The binder covers a surface of a Roadblock/LAMTOR2 domain-containing protein from Burkholderiaceae where a β-sheet meets a helix. Hydrophobic side chains from both form a patch, and charged and polar residues lie around it. The binder is a 74-residue miniprotein that faces this surface with three strands and their adjoining loops. All structures and effects on binding described here are computed, not measured.

Target sequence: MTTDSSFANSPQDEVRGSLLTLSKYLERSLDVGKSVVMMRRDREVFSVYVGDPAAEEEDLKSLGTITATEANEILELTQVGVNRMTVGGQTYRFFRSFTNIADVGAVIFAPA

Starting binder sequence: SNKYLLELSLESLSPRVYERVKAAVEEIIKEEGSDIYVDYLERSRRVVLWAKPKERPVAEKILRRFEEIVAEEQ

Folding the sequences together gives this model.
């Protein structure tokens, strides 16, 4: 059975896509010495921010949104606790944790 | 523990256990009429619950059922 995964969507390309997305967010957080915060908004959408996970949501800097599908892929490819991720020859070290911000669940990626 | 975000297992479940857990989670959510969000991480066969404090009893029911399934399959 054919899949939506064409040769352009090989497993390596899919991994690169979602990890590339995470790497871009991590670069933003490294620029300001903060964390990436990924918050589920509803069934389909996650919001992504950079900031202090203890701050109010309004004090976090929005980086946009991603689909729940892409967020789940990021969760698939990372683990709770210490992570080491190589994307495009760049290695990122971060600690993945979670919290709730105003009763909304959030995953935190904190550069190490 | 009292987490709003709960990964039911940190390690990948066997295919059989994963399918049983998915079915049980869906049954409980339907029975309770709950708004808990569930992420089924299909490649690693892990299940993540996104529960608010108000949904904690439902999340705990799911956790207990998960533990039963794991015990039965050992």
């Amino acid at each position: 059975m054919t899949t939506d995964s064409s040769f352009a969507n090989s497993p390596q390309d899919e991994v690169r896509g979602s990890l590339l997305t995470l790497s871009k967010y991590l670069e933003r957080s490294l620029d300001v010495g903060k964390s990436v915060v990924m918050m589920r908004r509803d069934r389909e959408v996650f919001s992504v921010y950079v900031g202090d996970p203890a701050a109010e949501e309004e004090d976090l800097k929005s980086l946009g949104t991603i689909t729940a599908t892409e967020a789940n892929e990021i969760l698939e490819l990372t683990q709770v606790g210490v992570n080491r991720m190589t994307v495009g020859g760049q290695t990122y070290r971060f600690f993945r944790s979670f919290t709730n911000i105003a009763d909304v669940g959030a995953v935190i990626f904190a550069p190490a | 523990s009292n987490k709003y975000l709960l990964e039911l297992s940190l390690e990948s479940l066997s295919p059989r256990v994963y399918e049983r857990v998915k079915a049980a989670v869906e049954e409980i959510i339907k029975e309770e009429g709950s708004d808990i969000y569930v992420d089924y991480l299909e490649r690693s066969r892990r299940v993540v619950l996104w529960a608010k404090p108000k949904e904690r009893p439902v999340a705990e029911k799911i956790l207990r059922r998960f533990e039963e399934i794991v015990a039965e399959e050992q």

Each round makes one mutation in the parent sequence, meaning the best design so far. The mutated residue always belongs to the binder, and the residues it touches belong to the target.

What happens with phenylalanine in place of Asp39, which forms a salt bridge from the binder's second strand to target Arg40 and a hydrogen bond to Asn72? The mutation is predicted to be damaging, and the starting design remains the parent sequence. The variant cannot be placed reliably on the target, probably because a nonpolar ring supplies neither the charge nor the hydrogen bond.

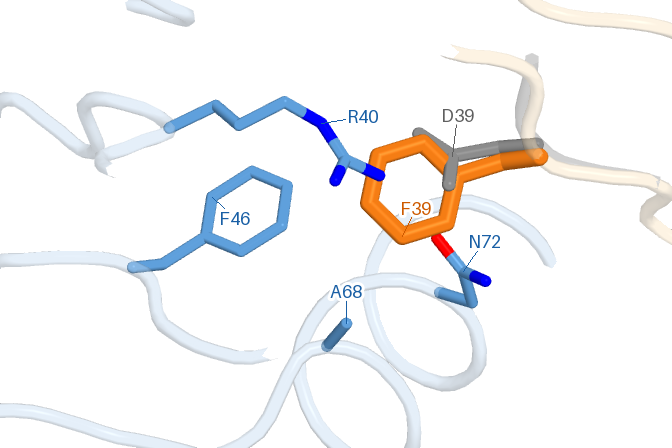
Phenylalanine (orange) in place of Asp39 (gray), laid onto the parent's pose, with target Arg40, Phe46, Ala68 and Asn72 in blue. The close-ups each come from a single predicted structure, whose polar contacts are dashed; the text counts only contacts that most of the models share.

How does the binder fare with tyrosine in place of Lys52, a loop residue that only brushes target Asp103? This is predicted to be damaging, so lysine stays. No dependable binding arrangement emerges. A loose attraction between opposite charges may have been lost, though so faint a contact is thin evidence.

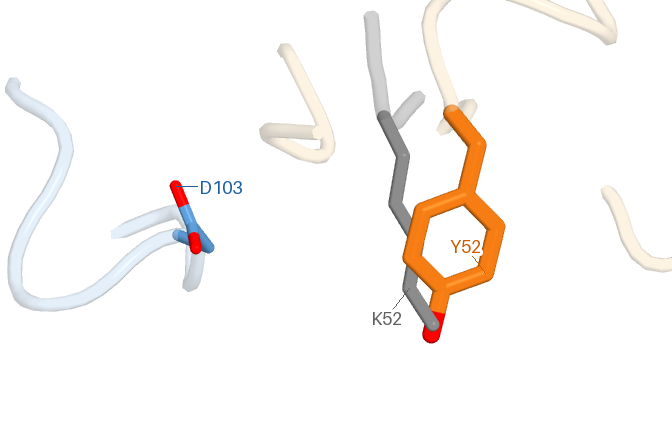
Tyrosine in place of Lys52, near target Asp103.

What about phenylalanine in place of Tyr37, whose ring on the second strand lies against target Arg40, Asp42 and Arg43? The change is predicted to be advantageous, and Phe37 enters the parent sequence. The new ring keeps the same partners, which suggests that the hydroxyl is dispensable. Removing it may lower the cost of shedding water, but the contacts alone do not explain the gain.

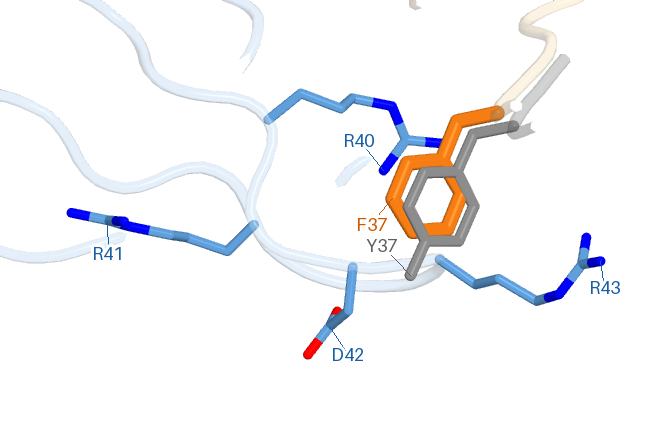
Phenylalanine in place of Tyr37, with target Arg40, Arg41, Asp42 and Arg43.

Near the binder's N-terminus, Asn2 grazes target Asn100, so what follows from arginine in its place? The mutation is predicted to be severely damaging and is dropped. The binder no longer has a well-defined position. A long, charged side chain may fit poorly where a short, neutral amide sits.

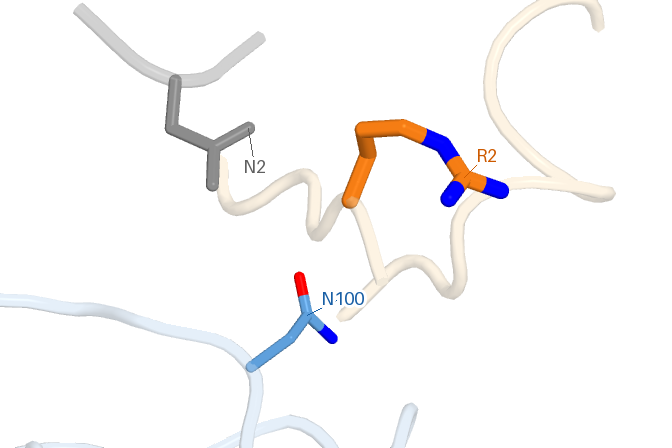
Arginine in place of Asn2, laid onto the parent's pose, with target Asn100.

What does leucine do in place of Trp50, which reaches from the third strand to target Arg40, Phe46, Phe98, Gly105, Ala106 and Val107? It is predicted to be highly damaging, and tryptophan is retained. The modelled complex becomes uncertain. Leucine is hydrophobic too, but is probably too small to cover the stretch of sheet that the broad indole ring spans.

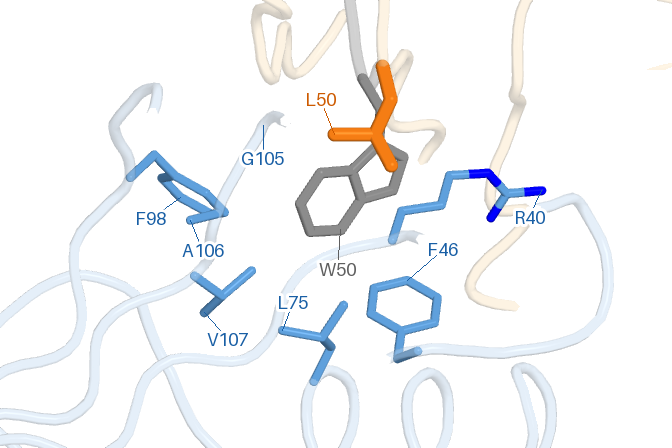
Leucine in place of Trp50, with target residues including Arg40, Phe46, Phe98 and Val107.

Binder Arg46, on the third strand, hydrogen bonds to the backbone of target Leu75, Glu76 and Thr78, yet lies near the similarly charged Arg96. What comes of glutamate in its place? The charge reversal is predicted to be damaging and is not kept. Glu46 does form a salt bridge with Arg96, but the backbone bonds disappear and the binder shifts. Binder Lys3 now meets target Val104, and binder Tyr4 meets target Arg40 and Arg41. Meanwhile, binder Leu5 leaves target Phe98, Trp50 leaves Ala106, and Ser44 loses its backbone hydrogen bond to Glu76. Arginine's ability to donate hydrogen bonds at the end of the helix seems to outweigh the new charge pair.

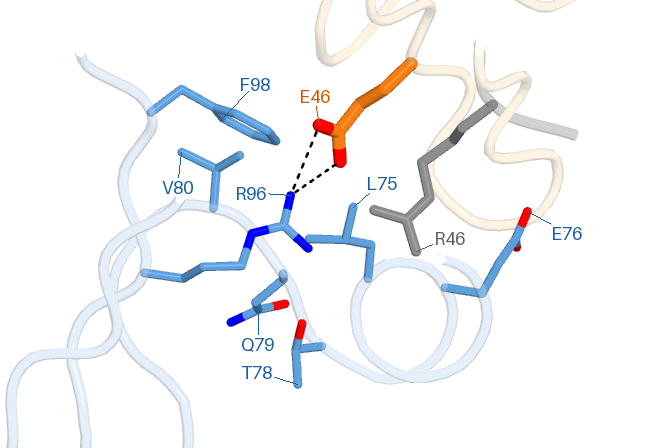
Glutamate in place of Arg46, with target residues including Leu75, Glu76, Thr78 and Arg96.

What is the effect of lysine in place of Glu42, which lightly touches target Glu76 from the loop between the second and third strands? It is predicted to be strongly damaging, so glutamate remains. Lys42 makes a backbone hydrogen bond to Glu76, but no salt bridge despite the opposite charges. These contacts do not account for the loss.

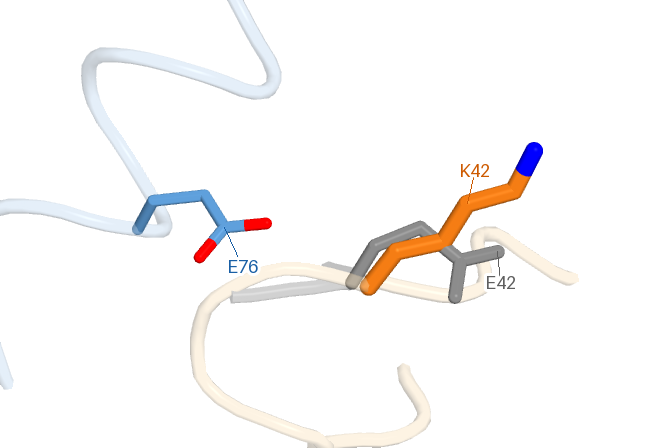
Lysine in place of Glu42, beside target Glu76.

How does aspartate perform in place of Trp50, over the patch that includes target Phe46, Phe98 and Val107? Predicted to be severely damaging, it is discarded. No convincing complex results, as might be expected when a small, charged group replaces a large ring against a mostly nonpolar surface.

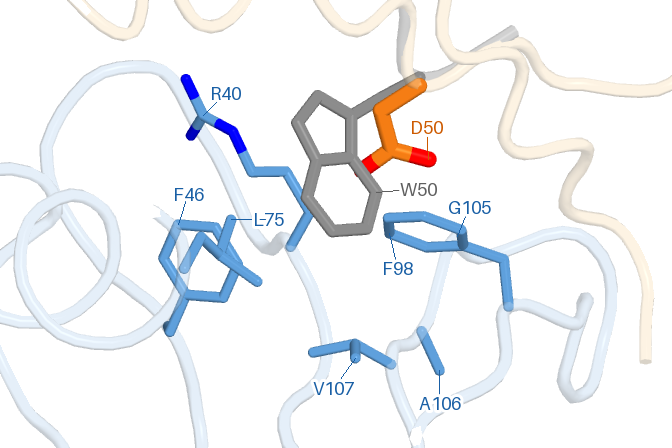
Aspartate in place of Trp50, laid onto the parent's pose, with target residues including Phe46, Leu75, Phe98 and Val107.

What if glutamine stands in place of Asp39, the partner of target Arg40 and Asn72? This is predicted to be highly damaging, and aspartate stays. The binder's placement becomes unreliable. Glutamine can still form hydrogen bonds but is longer and neutral, so this result, like that for phenylalanine, points to a need for a short acidic side chain.

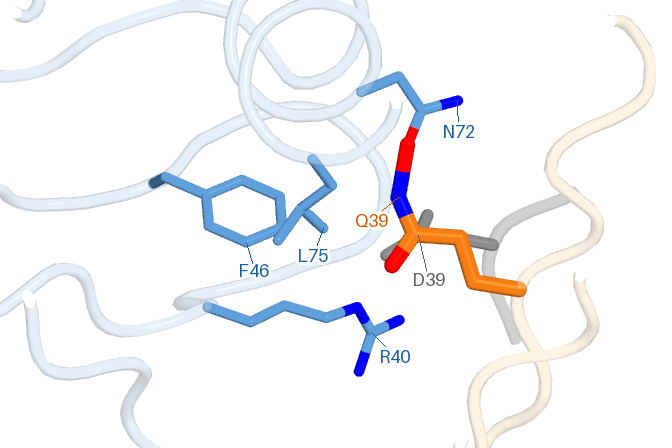
Glutamine in place of Asp39, with target Arg40, Phe46, Asn72 and Leu75.

Binder Leu41, on the second strand, rests against Asn72, Leu75 and Glu76 of the target helix. What happens with isoleucine in its place? The swap is predicted to be severely damaging and is rejected. No clear binding mode survives. The two residues are isomers, so shape is the likely cause: isoleucine branches closer to the backbone and may meet the helix awkwardly.

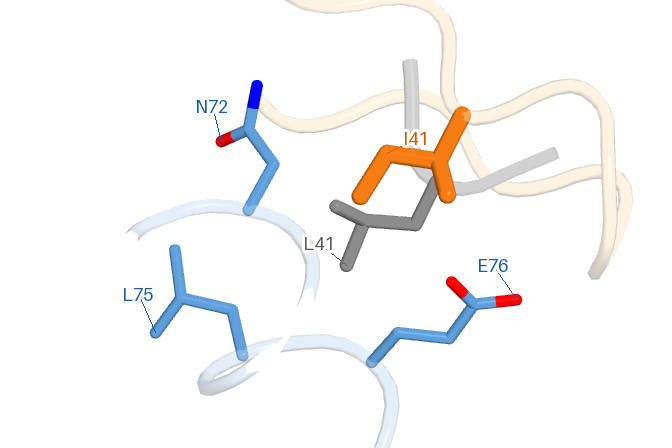
Isoleucine in place of Leu41, with target Asn72, Leu75 and Glu76.

What about asparagine in place of Ser44, a loop residue that holds target Glu76 through backbone and side-chain hydrogen bonds? This mutation is predicted to be strongly damaging, and serine is kept. The variant has no trustworthy position on the target. The longer amide probably cannot reproduce the close geometry of serine's hydroxyl.

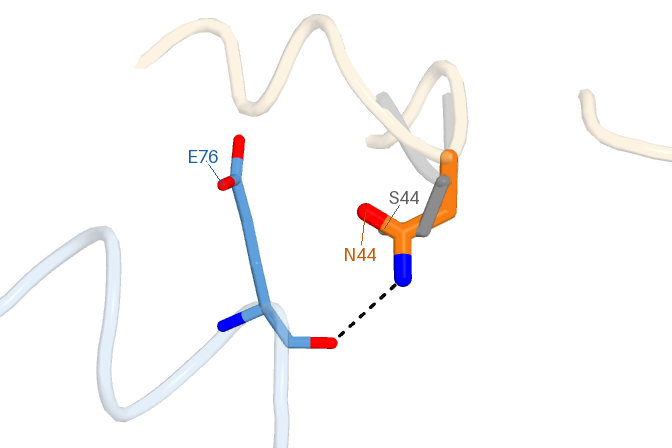
Asparagine in place of Ser44, beside target Glu76.

How does tyrosine fare in place of Leu41, against target Asn72, Leu75 and Glu76? It is predicted to be highly damaging, leaving the parent sequence unchanged. The complex is poorly defined, plausibly because a long, rigid ring needs more room than the helix allows.

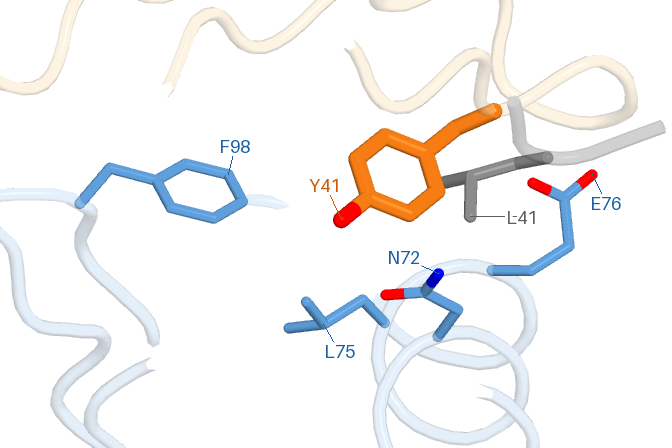
Tyrosine in place of Leu41, with target Asn72, Leu75, Glu76 and Phe98.

On the first strand, what does tyrosine do in place of Leu5, which contacts target Phe98 and Thr99? The change is predicted to be severely damaging and is set aside. Tyr5 still touches Phe98 but no longer Thr99. The contacts say little about why, although the added bulk may keep neighbouring residues from settling against the sheet.

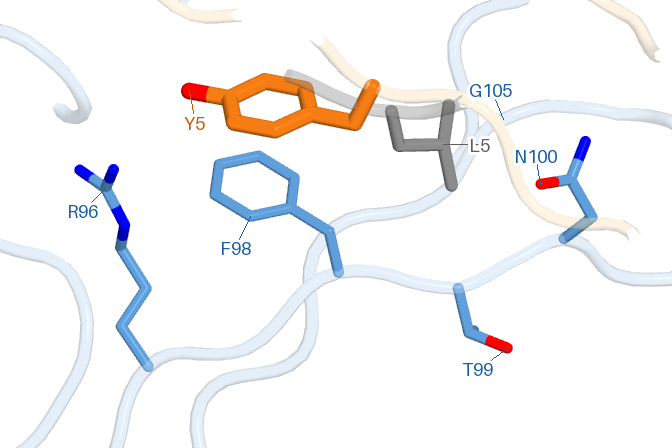
Tyrosine in place of Leu5, with target residues including Phe98, Thr99 and Asn100.

What follows from tyrosine in place of Val38, a second-strand residue that scarcely reaches target Arg40? It is predicted to be strongly damaging, so valine remains. The binder cannot be positioned with any certainty. Side chains alternate sides along a strand and both neighbours face the target, so this one probably points into the binder, where a large ring could disturb the fold.

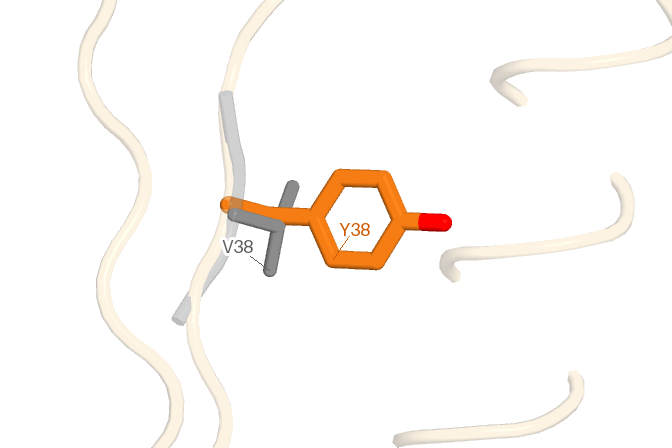
Tyrosine in place of Val38, with no target residue close enough to be drawn.

What happens with leucine in place of Arg45, which makes only a glancing contact with target Glu76 from the third strand? This is predicted to be damaging, and arginine stays. Leu45 has no consistent partner, and binder Arg43 stops resting against Glu76. The effect may therefore be indirect, passing through the adjacent loop.

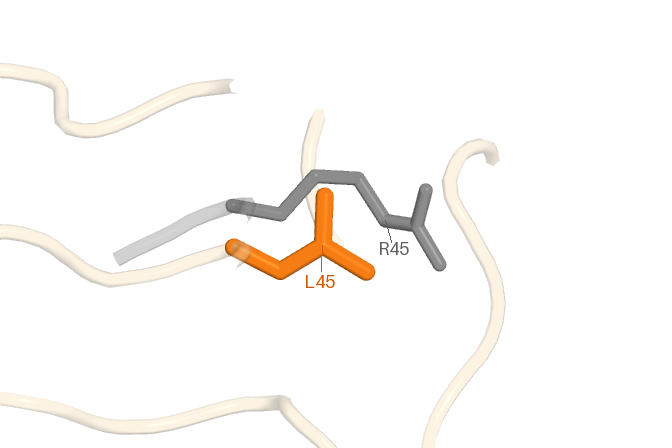
Leucine in place of Arg45, with no target residue near enough to appear.

How does the design respond to alanine in place of Leu41, facing target Asn72, Leu75 and Glu76? The mutation is predicted to be severely damaging and is not carried forward. No reliable complex is found, presumably because a lone methyl group leaves a gap against the helix.

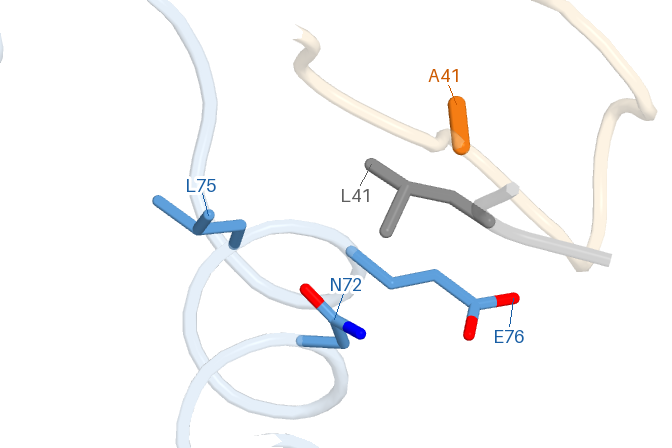
Alanine in place of Leu41, with target Asn72, Leu75 and Glu76.

What about leucine in place of Val48, which sits on the third strand against target Phe98? It is predicted to be highly damaging, and valine is retained. The binding arrangement becomes doubtful. An extra carbon may crowd the interface, and leucine also favors strands less than valine does.

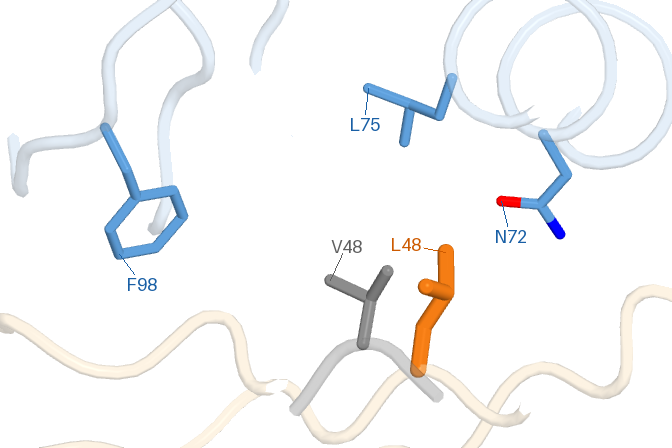
Leucine in place of Val48, with target Asn72, Leu75 and Phe98.

What comes of asparagine in place of Leu41, at its contact with target Asn72, Leu75 and Glu76? Predicted to be strongly damaging, this mutation is dropped. The binder again lacks a credible position. Asparagine branches at the same point as leucine but is polar, which suggests that the site needs hydrophobic character as well as shape.

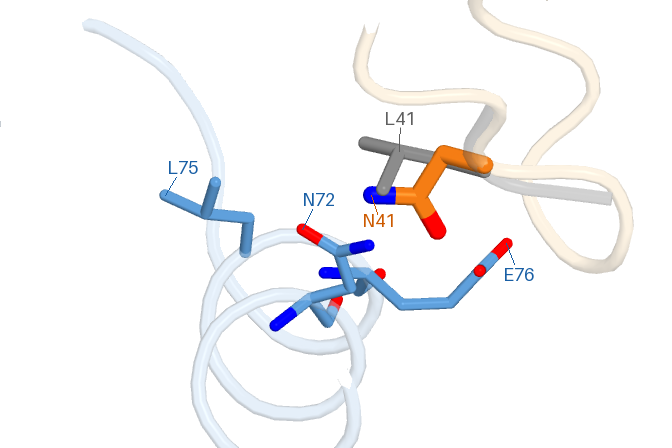
Asparagine in place of Leu41, laid onto the parent's pose, with target Asn72, Leu75 and Glu76.

How does valine fare in place of Leu5, the first-strand contact with target Phe98 and Thr99? It is predicted to be highly advantageous, and Val5 joins the parent sequence. Valine itself keeps only the Phe98 contact, but others appear elsewhere: binder Asn2 hydrogen bonds to target Asn100, binder Glu7 leans on target Phe98, and binder Phe37 reaches target Arg41. A smaller side chain that suits a strand may let the binder settle closer, which would also fit the result with bulky tyrosine.

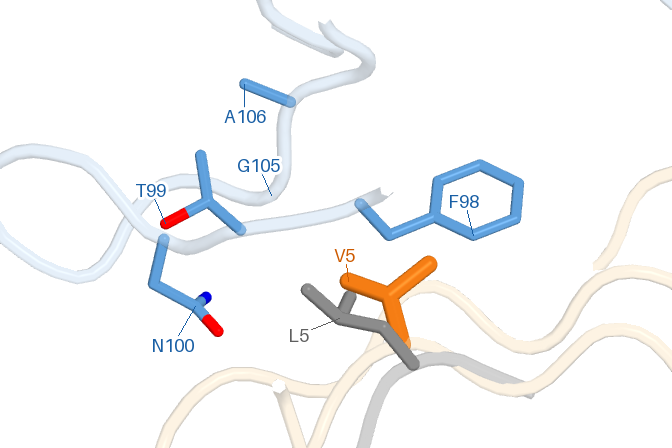
Valine in place of Leu5, with target Phe98, Thr99, Asn100, Gly105 and Ala106.

The best design carries valine in place of Leu5 and phenylalanine in place of Tyr37. Together they are predicted to be highly advantageous relative to the start, and the interface is modelled with confidence.

Final binder sequence: SNKYVLELSLESLSPRVYERVKAAVEEIIKEEGSDIFVDYLERSRRVVLWAKPKERPVAEKILRRFEEIVAEEQ

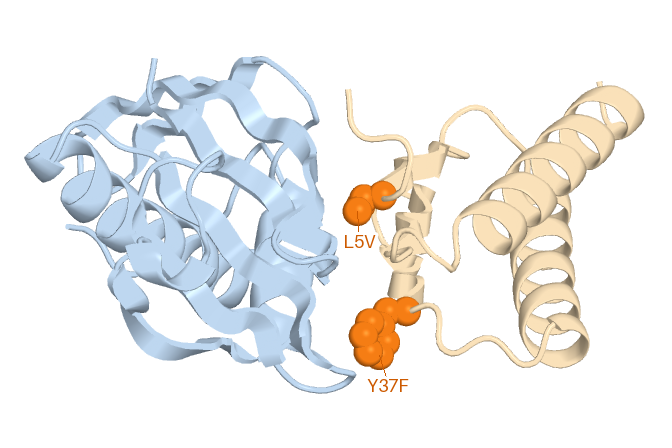
The final complex, with the target in pale blue, the binder in pale orange, and binder Val5 and Phe37 as orange spheres.

Against this target, the predictions favor hydrophobic side chains of closely matched size. On the binder, that means broad Trp50 over the sheet, compact valines at positions 5 and 48 against target Phe98, and Leu41 against the helix. At position 37, a plain phenyl ring is preferred to tyrosine along target Arg40 to Arg43.

Around these, the predictions favor precise polar contacts. Binder Asp39 supplies a short acid for target Arg40 and Asn72, binder Ser44 a small hydroxyl for target Glu76, and binder Arg46 hydrogen bond donors for the backbone at the helix end. Binder Asn2 offers a small amide to target Asn100. The final model also has salt bridges from binder Glu7 to target Arg96 and from binder Arg43 to target Glu73, though no round mutates either residue.

The predictions argue against adding bulk at binder positions 5 and 48, shrinking Trp50, removing the charge of Asp39, altering the shape or polarity of Leu41, or trading the backbone bonds of Arg46 for a salt bridge. They also favor keeping Val38, Glu42, Arg45 and Lys52, where the mutations tried are predicted to be damaging even though these residues have little contact with the target.